# Minibinder substitutions against the ribonuclease VapC

The starting design was a 73-residue minibinder that lay with its first and third helices against a mostly helical face of VapC, a ribonuclease from Pseudomonadota. All structures and effects on binding described here came from prediction, not from laboratory tests.

Target sequence: MYLLDTNVLSEIRKIRSSHTPPQFLAWFDSIRLDDCYLSVITLLEIEQGILRVRHRGGEAQFARLQRWLNDTVVPTFDSRILPIDRHTARICARLHVSDQRPYNDALIAATAIRNDLTLVTRNTRDFAELNVPLLNPFSDGL

Starting binder sequence: SDFFDDDDDDDDDRDRERSRDRATASRLLLKYLRNGGKERDRREFLEYLRRVDLFGFDKDFLEVLMEWGERNR

Predicted structure:
Amino acid sequence: MYLLDTNVLSEIRKIRSSHTPPQFLAWFDSIRLDDCYLSVITLLEIEQGILRVRHRGGEAQFARLQRWLNDTVVPTFDSRILPIDRHTARICARLHVSDQRPYNDALIAATAIRNDLTLVTRNTRDFAELNVPLLNPFSDGL
Amino acid sequence: SDFFDDDDDDDDDRDRERSRDRATASRLLLKYLRNGGKERDRREFLEYLRRVDLFGFDKDFLEVLMEWGERNR
Repeated sequence: MYLLDTNVLSEIRKIRSSHTPPQFLAWFDSIRLDDCYLSVITLLEIEQGILRVRHRGGEAQFARLQRWLNDTVVPTFDSRILPIDRHTARICARLHVSDQRPYNDALIAATAIRNDLTLVTRNTRDFAELNVPLLNPFSDGL
Repeated sequence: SDFFDDDDDDDDDRDRERSRDRATASRLLLKYLRNGGKERDRREFLEYLRRVDLFGFDKDFLEVLMEWGERNR
């Protein structure tokens, strides 16, 4: 079962409207929707990105993205948008003991560990030292 | 890389109509996927999707989501 990061969800959104890498398509064709989860931190990151579009004056794009998020993504994943509970926070603290970077990656990794999920991400380097199961569908997609 | 760079900019009144139609299409799709994948619900969704004037990007994603959700069976 998989925890999807923001970049992976973005690529899924674009599958029919862009030149999607063949490795990514092969991986996507092998997975089931009910086996895929999101972190609440991923939801946070998407909302921030949408708000930044509006802040730059992209009102029409903001409206389209906000509706996509609220009308399709949130209802589709529903209870599979996983929270940060006290157990997740304690795992995150262990992962992020001396790190001065933002907590986002450690919170996502902790969510995957907490729920026995494989973290699916393009940026496996960002997670390499966090002892979380990783899959890069852009290079490991078979 | 930037999650939001690939969207079309269209800010006319048709965008508000499309927003309501997108919400309806999403509801019909989720009904199909959550009610055991009944052929009646699938036809209702696809017939609605053909009738409405959605952005191609929105229509494409809803079809991807349908196919992805069907693999749960």

Binder helix 1 ran along the target from Arg67 to Thr76. Helix 3 set Phe61, Val64 and Trp68 against a largely hydrophobic surface, while its Glu63 and Glu67 paired with target Arg16. The binder's N-terminal loop added contacts through Phe3, Phe4 and Asp9.

Each mutant was made from and compared with the parent, meaning the best design up to that point. All substitutions were in the binder.

## 1. Leu30→Ile

Leu30, in helix 1, packed against target Pro75 and Thr76. Its replacement by isoleucine was predicted to be beneficial and was carried forward. Ile30 touched only Pro75, while binder Arg34 gained a salt bridge to target Asp78. That ion pair may have mattered more than the side chain's own packing.

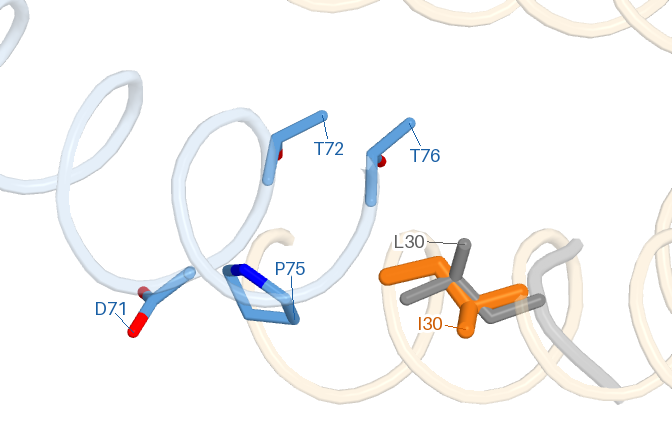
Leu30→Ile near target Pro75 and Thr76, with the old side chain gray, the new one orange and target residues blue. Each close-up shows one of several predicted models, with close polar atoms joined by dashes; some don't hold up in repeat predictions, and the text doesn't count them.

## 2. Glu63→Arg

In helix 3, Glu63 formed a salt bridge with target Arg16. The arginine mutant ranked lower and was dropped. Arg63 still lay against Arg16, but an attractive pair had become two positive charges, a plausible cost despite a new salt bridge between binder Asp6 and target Arg64.

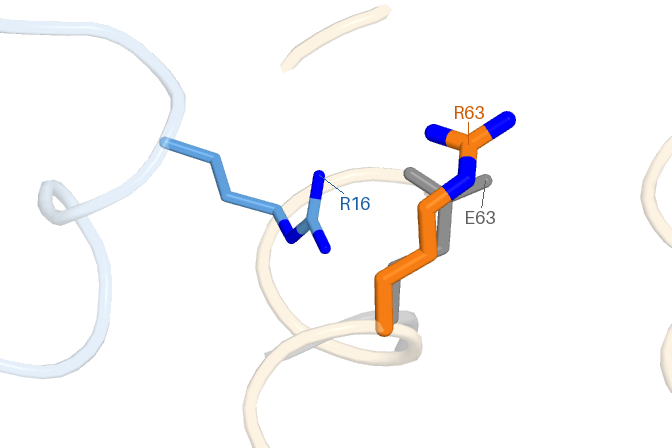
Glu63→Arg beside target Arg16.

## 3. Asp21→Asn

Asp21, in helix 1, had no consistent contact with the target. The predicted effect of removing its charge was positive, and Asn21 entered the parent. It made no consistent contact either, and binder Phe3 and Phe4 lost their packing on target Thr6 and Ile46, respectively. The contacts did not explain the gain.

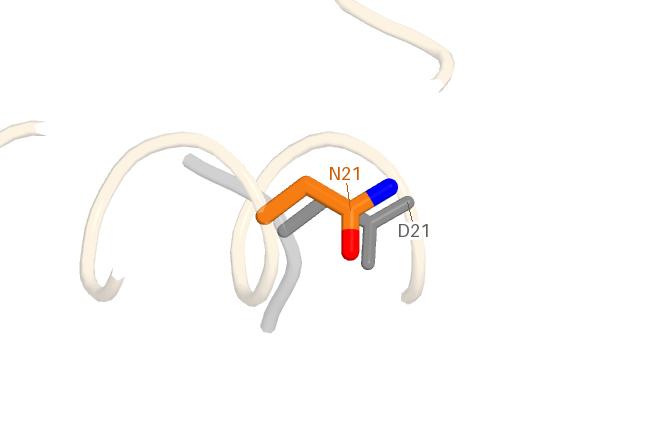
Asp21→Asn, with no target residue near enough to draw.

## 4. Phe61→Asp

The ring of Phe61, in helix 3, rested on target Arg13, Trp68 and Thr72. Aspartate here was computed to be strongly unfavorable and was discarded. The model could no longer place the binder with confidence, probably because a small charged group could not replace the ring's broad nonpolar surface.

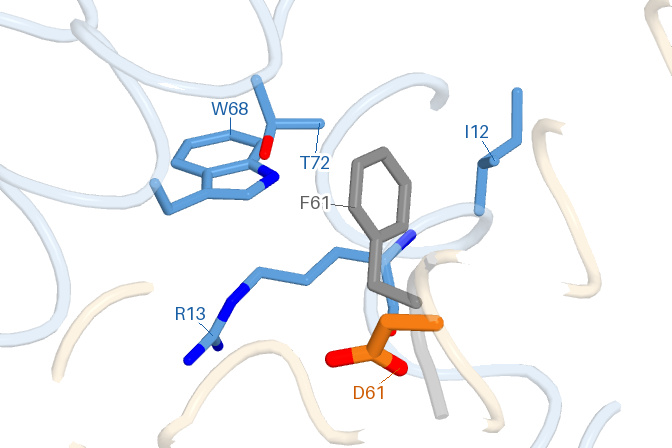
Phe61→Asp with target Ile12, Arg13, Trp68 and Thr72.

## 5. Arg71→Trp

Near the end of helix 3, Arg71 hydrogen-bonded to the backbone of target Phe28 and Ile31 and packed against Phe28, Asp29 and Arg32. The tryptophan mutant ranked far worse and was not kept. No reliable binding arrangement emerged. A rigid indole was presumably ill suited to a spot where a flexible polar chain had reached two backbone groups.

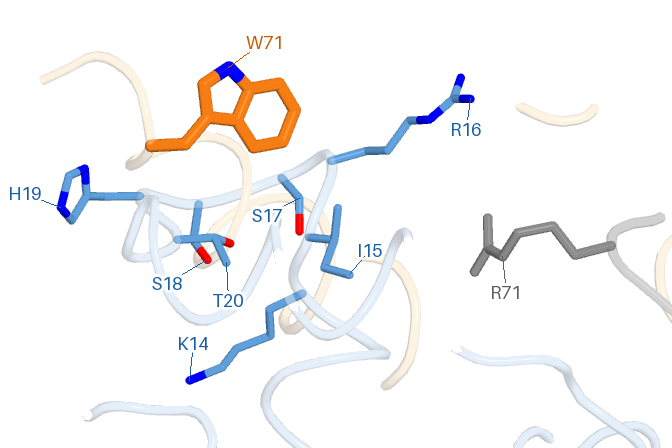
Arg71→Trp, overlaid on the parent's pose, with target residues Lys14 through Thr20.

## 6. Phe55→Arg

Phe55, in the loop before helix 3, lay against target Arg64. Arginine in its place was predicted to be deleterious, so phenylalanine stayed. Arg55 kept the contact but brought a positive charge close to Arg64, likely adding repulsion where a neutral ring had packed.

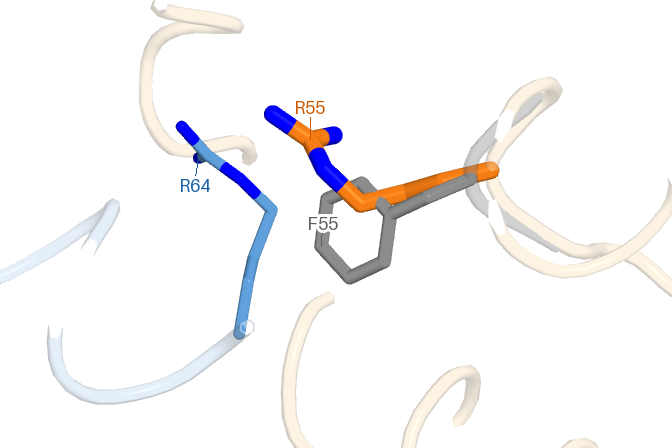
Phe55→Arg beside target Arg64.

## 7. Phe61→Leu

This mutant put an aliphatic side chain in place of the ring that touched target Arg13, Trp68 and Thr72. It ranked far lower and was rejected. The binder's position became uncertain, suggesting that the site needed the size or flatness of phenylalanine as well as its hydrophobicity.

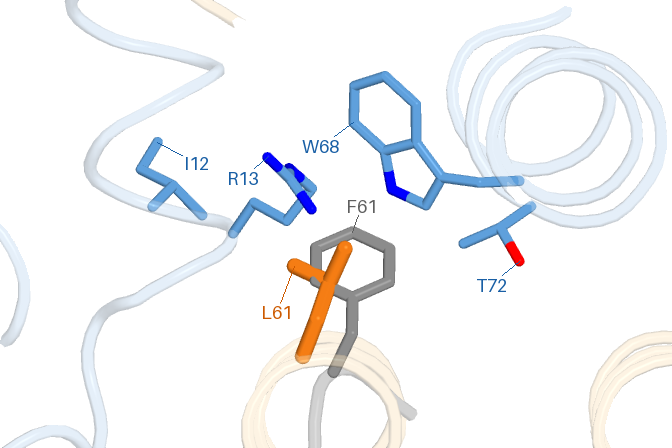
Phe61→Leu among target Ile12, Arg13, Trp68 and Thr72.

## 8. Phe57→Trp and Asn72→Tyr

Both positions lay in helix 3. Phe57 packed on target Arg13 and Ser17, while Asn72 hydrogen-bonded to the backbone of target Leu33 and Asp34 and to the Asp34 side chain. The predicted effect of the pair was strongly negative, and the parent was retained.

Trp57 reached target Arg13, Leu65 and Trp68, whereas Tyr72 merely leaned on target Arg32. The lost hydrogen bonds were a plausible cause, but the two substitutions were not separated.

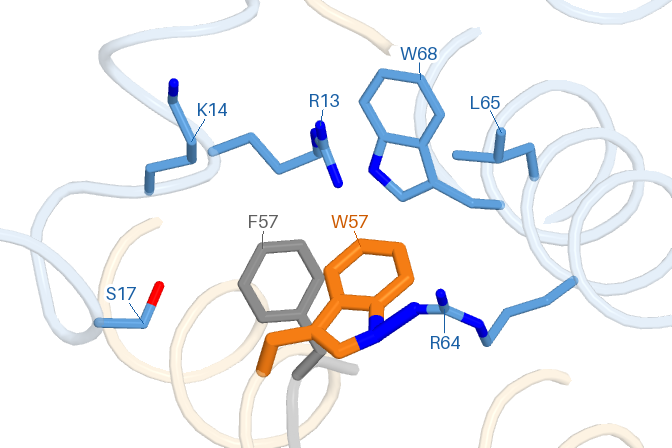
Phe57→Trp with target Arg13, Lys14, Ser17, Arg64, Leu65 and Trp68.

## 9. Phe61→His

Histidine offered a smaller, polar ring where Phe61 met target Arg13, Trp68 and Thr72. The mutant ranked worse and was set aside, though the drop was less severe than with aspartate or leucine. His61 packed on Arg13 and hydrogen-bonded to Trp68 but lost Thr72. A flat ring apparently preserved part of the fit.

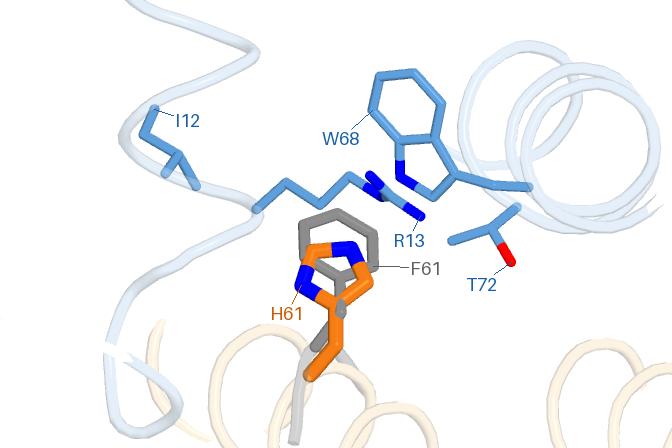
Phe61→His with target Ile12, Arg13, Trp68 and Thr72.

## 10. Arg22→Glu and Glu63→Lys

Arg22, in helix 1, formed a salt bridge with target Asp71 and lay against the like-charged target Arg67, hydrogen-bonding to its backbone. Glu63 paired with target Arg16. Reversing both charges was predicted to be neutral, and the parent stood.

Glu22 only grazed target Trp68, and Lys63 put a positive charge near Arg16. Relief of repulsion at position 22 may have offset the lost salt bridges, although neither substitution was tested alone.

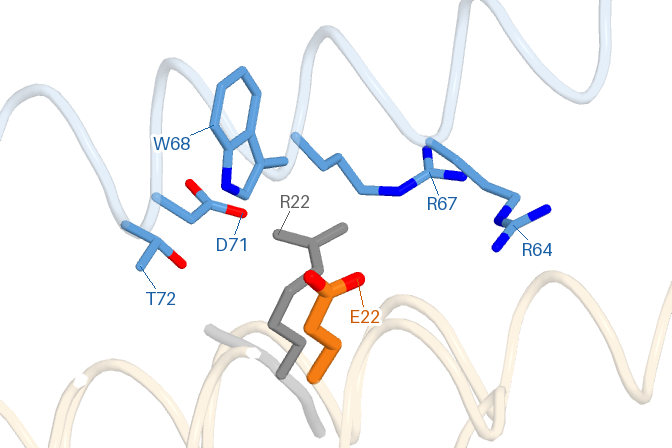
Arg22→Glu near target Arg64, Arg67, Trp68, Asp71 and Thr72.

## 11. Arg22→Tyr

Here tyrosine replaced the arginine that paired with target Asp71 and sat close to target Arg67. The substitution was computed to be favorable, and this mutant became the parent.

Tyr22 packed against target Arg67, Trp68 and Asp71 and hydrogen-bonded to Thr72. Binder Asp58 also gained a salt bridge to Arg67. The neutral ring probably helped by covering more surface while removing a positive charge from beside that arginine.

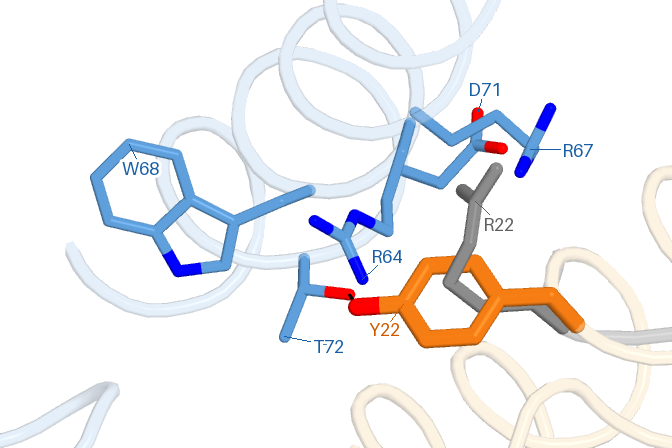
Arg22→Tyr with target Arg64, Arg67, Trp68, Asp71 and Thr72.

## 12. Phe57→Trp and Asp58→Glu

Early in helix 3, Phe57 touched target Arg13, Lys14, Ser17 and Arg64, and Asp58 paired with target Arg67. The double mutant ranked higher, and both substitutions were adopted.

Trp57 packed on target Arg13, Arg64, Leu65 and Trp68, while the longer Glu58 kept the salt bridge and added packing on Arg64. Either could have driven the gain. The tolerance of tryptophan here pointed to Asn72→Tyr as the likelier problem in mutant 8, although the parents differed.

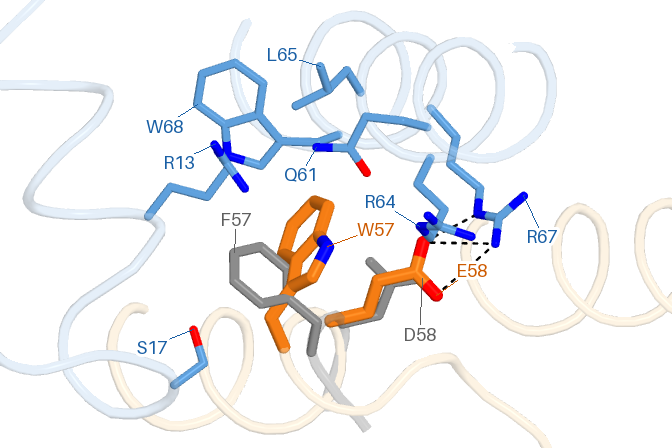
Phe57→Trp and Asp58→Glu with target Arg13, Ser17, Gln61, Arg64, Leu65, Arg67 and Trp68.

## 13. Trp57→Asp

Trp57 spanned target Arg13, Arg64, Leu65 and Trp68. With aspartate instead, the design ranked about the same, and tryptophan was kept. Asp57 gave up that packing but formed a salt bridge with Arg64. This arginine-lined spot seemed to accept either a large ring or a complementary charge.

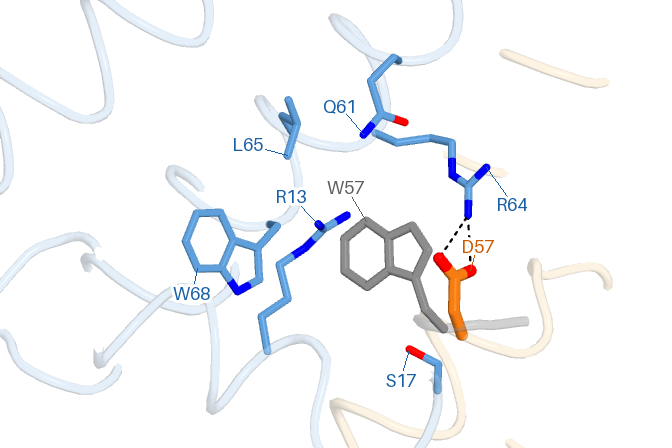
Trp57→Asp near target Arg13, Ser17, Gln61, Arg64, Leu65 and Trp68.

## 14. Ile30→Leu

Ile30, which touched target Pro75, was returned to the original leucine. The predicted effect was negligible, so isoleucine remained. Leu30 regained contact with target Thr76 as well. The earlier advantage of isoleucine therefore appeared to depend on the rest of the binder.

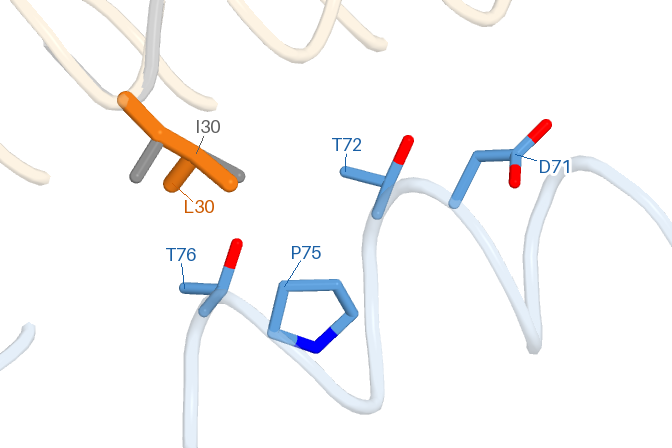
Ile30→Leu near target Asp71, Thr72, Pro75 and Thr76.

## 15. Ala23→Glu

Ala23, in helix 1, only brushed target Asp71. Glutamate was predicted to be neutral and was not adopted. Glu23 packed against Asp71 without a salt bridge or hydrogen bond, and any benefit of the added contact may have been offset by pairing two acids.

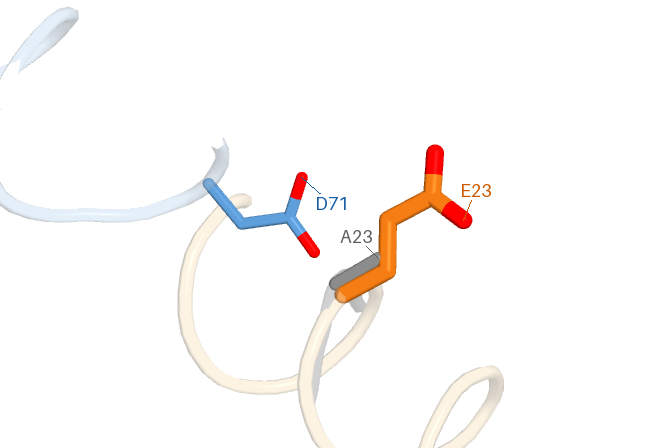
Ala23→Glu beside target Asp71.

## 16. Leu62→Tyr

Leu62, in helix 3, made only glancing contact with target Thr72. Tyrosine was computed to be highly unfavorable, and leucine stayed. The mutant had no dependable placement on the target. The slight original contact did not explain this, though the larger ring may have disturbed the packing of the binder's own helices.

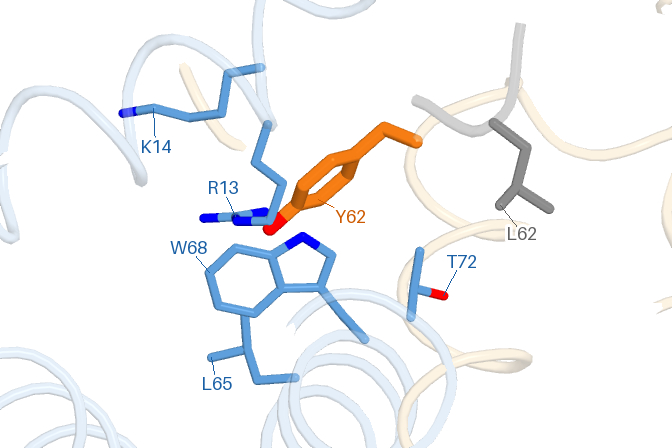
Leu62→Tyr, overlaid on the parent's pose, with target Arg13, Lys14, Leu65, Trp68 and Thr72.

## 17. Arg71→Gln

In this parent, Arg71 hydrogen-bonded to the backbone of target Phe28 and Ile31 and packed on Asp29. The glutamine mutant ranked level with the parent and was not carried forward. Gln71 reproduced all these contacts, while neighboring binder Asn72 shifted its backbone partners. Taken with the tryptophan result, this suggested that flexible hydrogen bonding mattered more than charge.

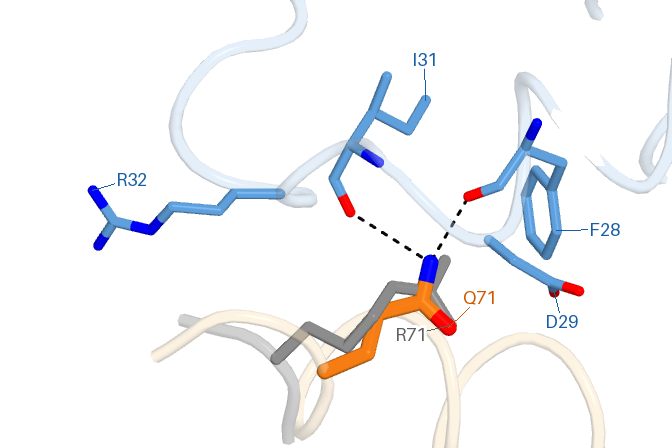
Arg71→Gln with target Phe28, Asp29, Ile31 and Arg32.

## 18. Ser26→His

Ser26, in helix 1, sat against target Asp71 and hydrogen-bonded to Thr72. Histidine was predicted to be strongly deleterious and was rejected.

His26 packed on target Thr72 and Pro75 and hydrogen-bonded to Thr76. However, binder Ser19 and Tyr22 lost their hydrogen bonds to target Arg67 and Thr72, respectively, and binder Ile30 left Pro75. The extra bulk probably displaced helix 1.

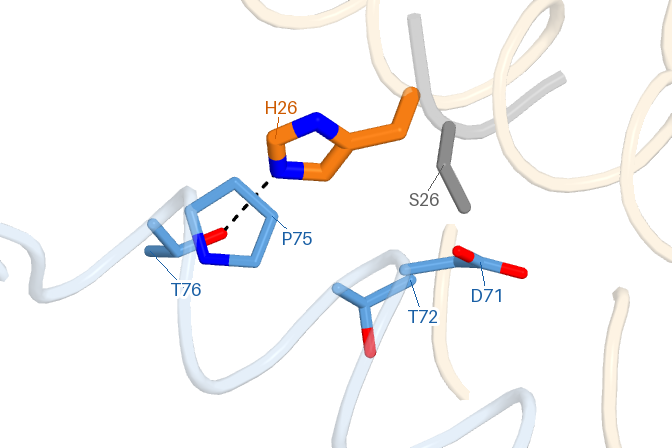
Ser26→His among target Asp71, Thr72, Pro75 and Thr76.

## 19. Phe55→Leu and Phe61→Leu

Two rings were exchanged for leucine: Phe55, on target Arg64, and Phe61, on target Arg13, Trp68 and Thr72. The mutant ranked lower, leaving the parent unchanged.

Leu55 still met Arg64, but Leu61 lost Thr72, and binder Trp57 lost target Leu65 and Trp68. Mutant 7 made position 61 the likelier cause, though a contribution from position 55 could not be excluded.

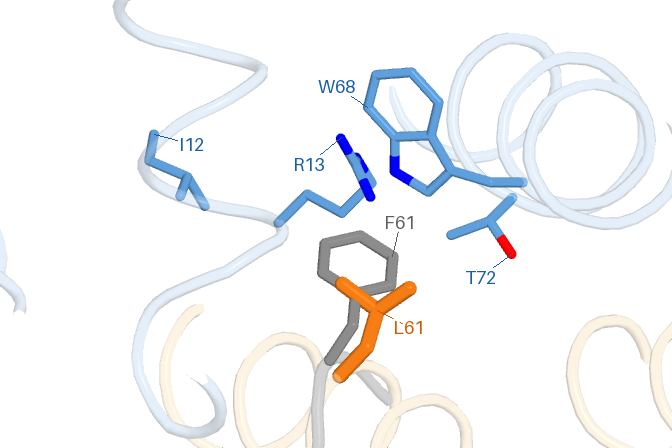
Phe61→Leu with target Ile12, Arg13, Trp68 and Thr72.

## The final design

The best design was mutant 12, carrying Asp21→Asn, Arg22→Tyr, Leu30→Ile, Phe57→Trp and Asp58→Glu. It ranked far higher than the start and had a confidently predicted interface, in which the N-terminal loop no longer made steady contacts.

Final binder sequence: SDFFDDDDDDDDDRDRERSRNYATASRLLIKYLRNGGKERDRREFLEYLRRVDLFGWEKDFLEVLMEWGERNR

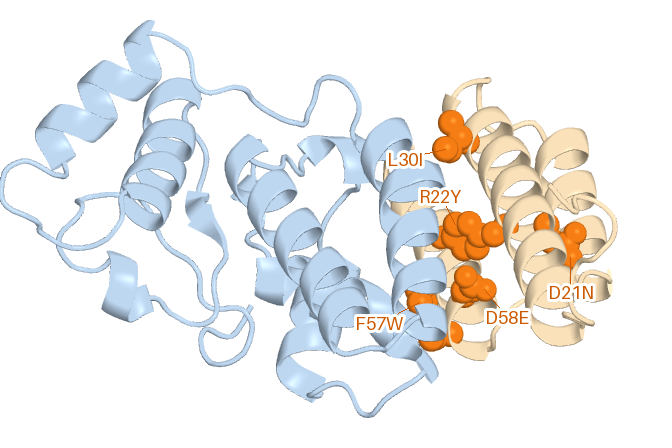
The final complex, with the target pale blue, the binder pale orange and side chains that differ from the start as orange spheres.

## What the predictions favored against VapC

Helix 3 supplied the hydrophobic center. The predictions favored phenylalanine at binder position 61, against target Arg13, Trp68 and Thr72, and every replacement ranked lower. Binder Val64 and Trp68 covered the patch around target Phe28, though neither was varied.

Near target Arg16, Arg64 and Arg67, the predictions favored acids or neutral rings: binder Glu63, Phe55, Glu58 and Tyr22, with either tryptophan or aspartate at 57. The end of helix 3 suited polar side chains able to reach the target backbone, namely arginine or glutamine at 71 and probably asparagine at 72. Helix 1 sat best with a small hydrogen-bonding residue at 26 and accepted isoleucine or leucine at 30.

On these predictions, the things to avoid were arginine at binder positions 55 and 63, where it faced target arginines, loss of the phenyl ring at 61, and bulky rings at 26, 62, 71 and probably 72.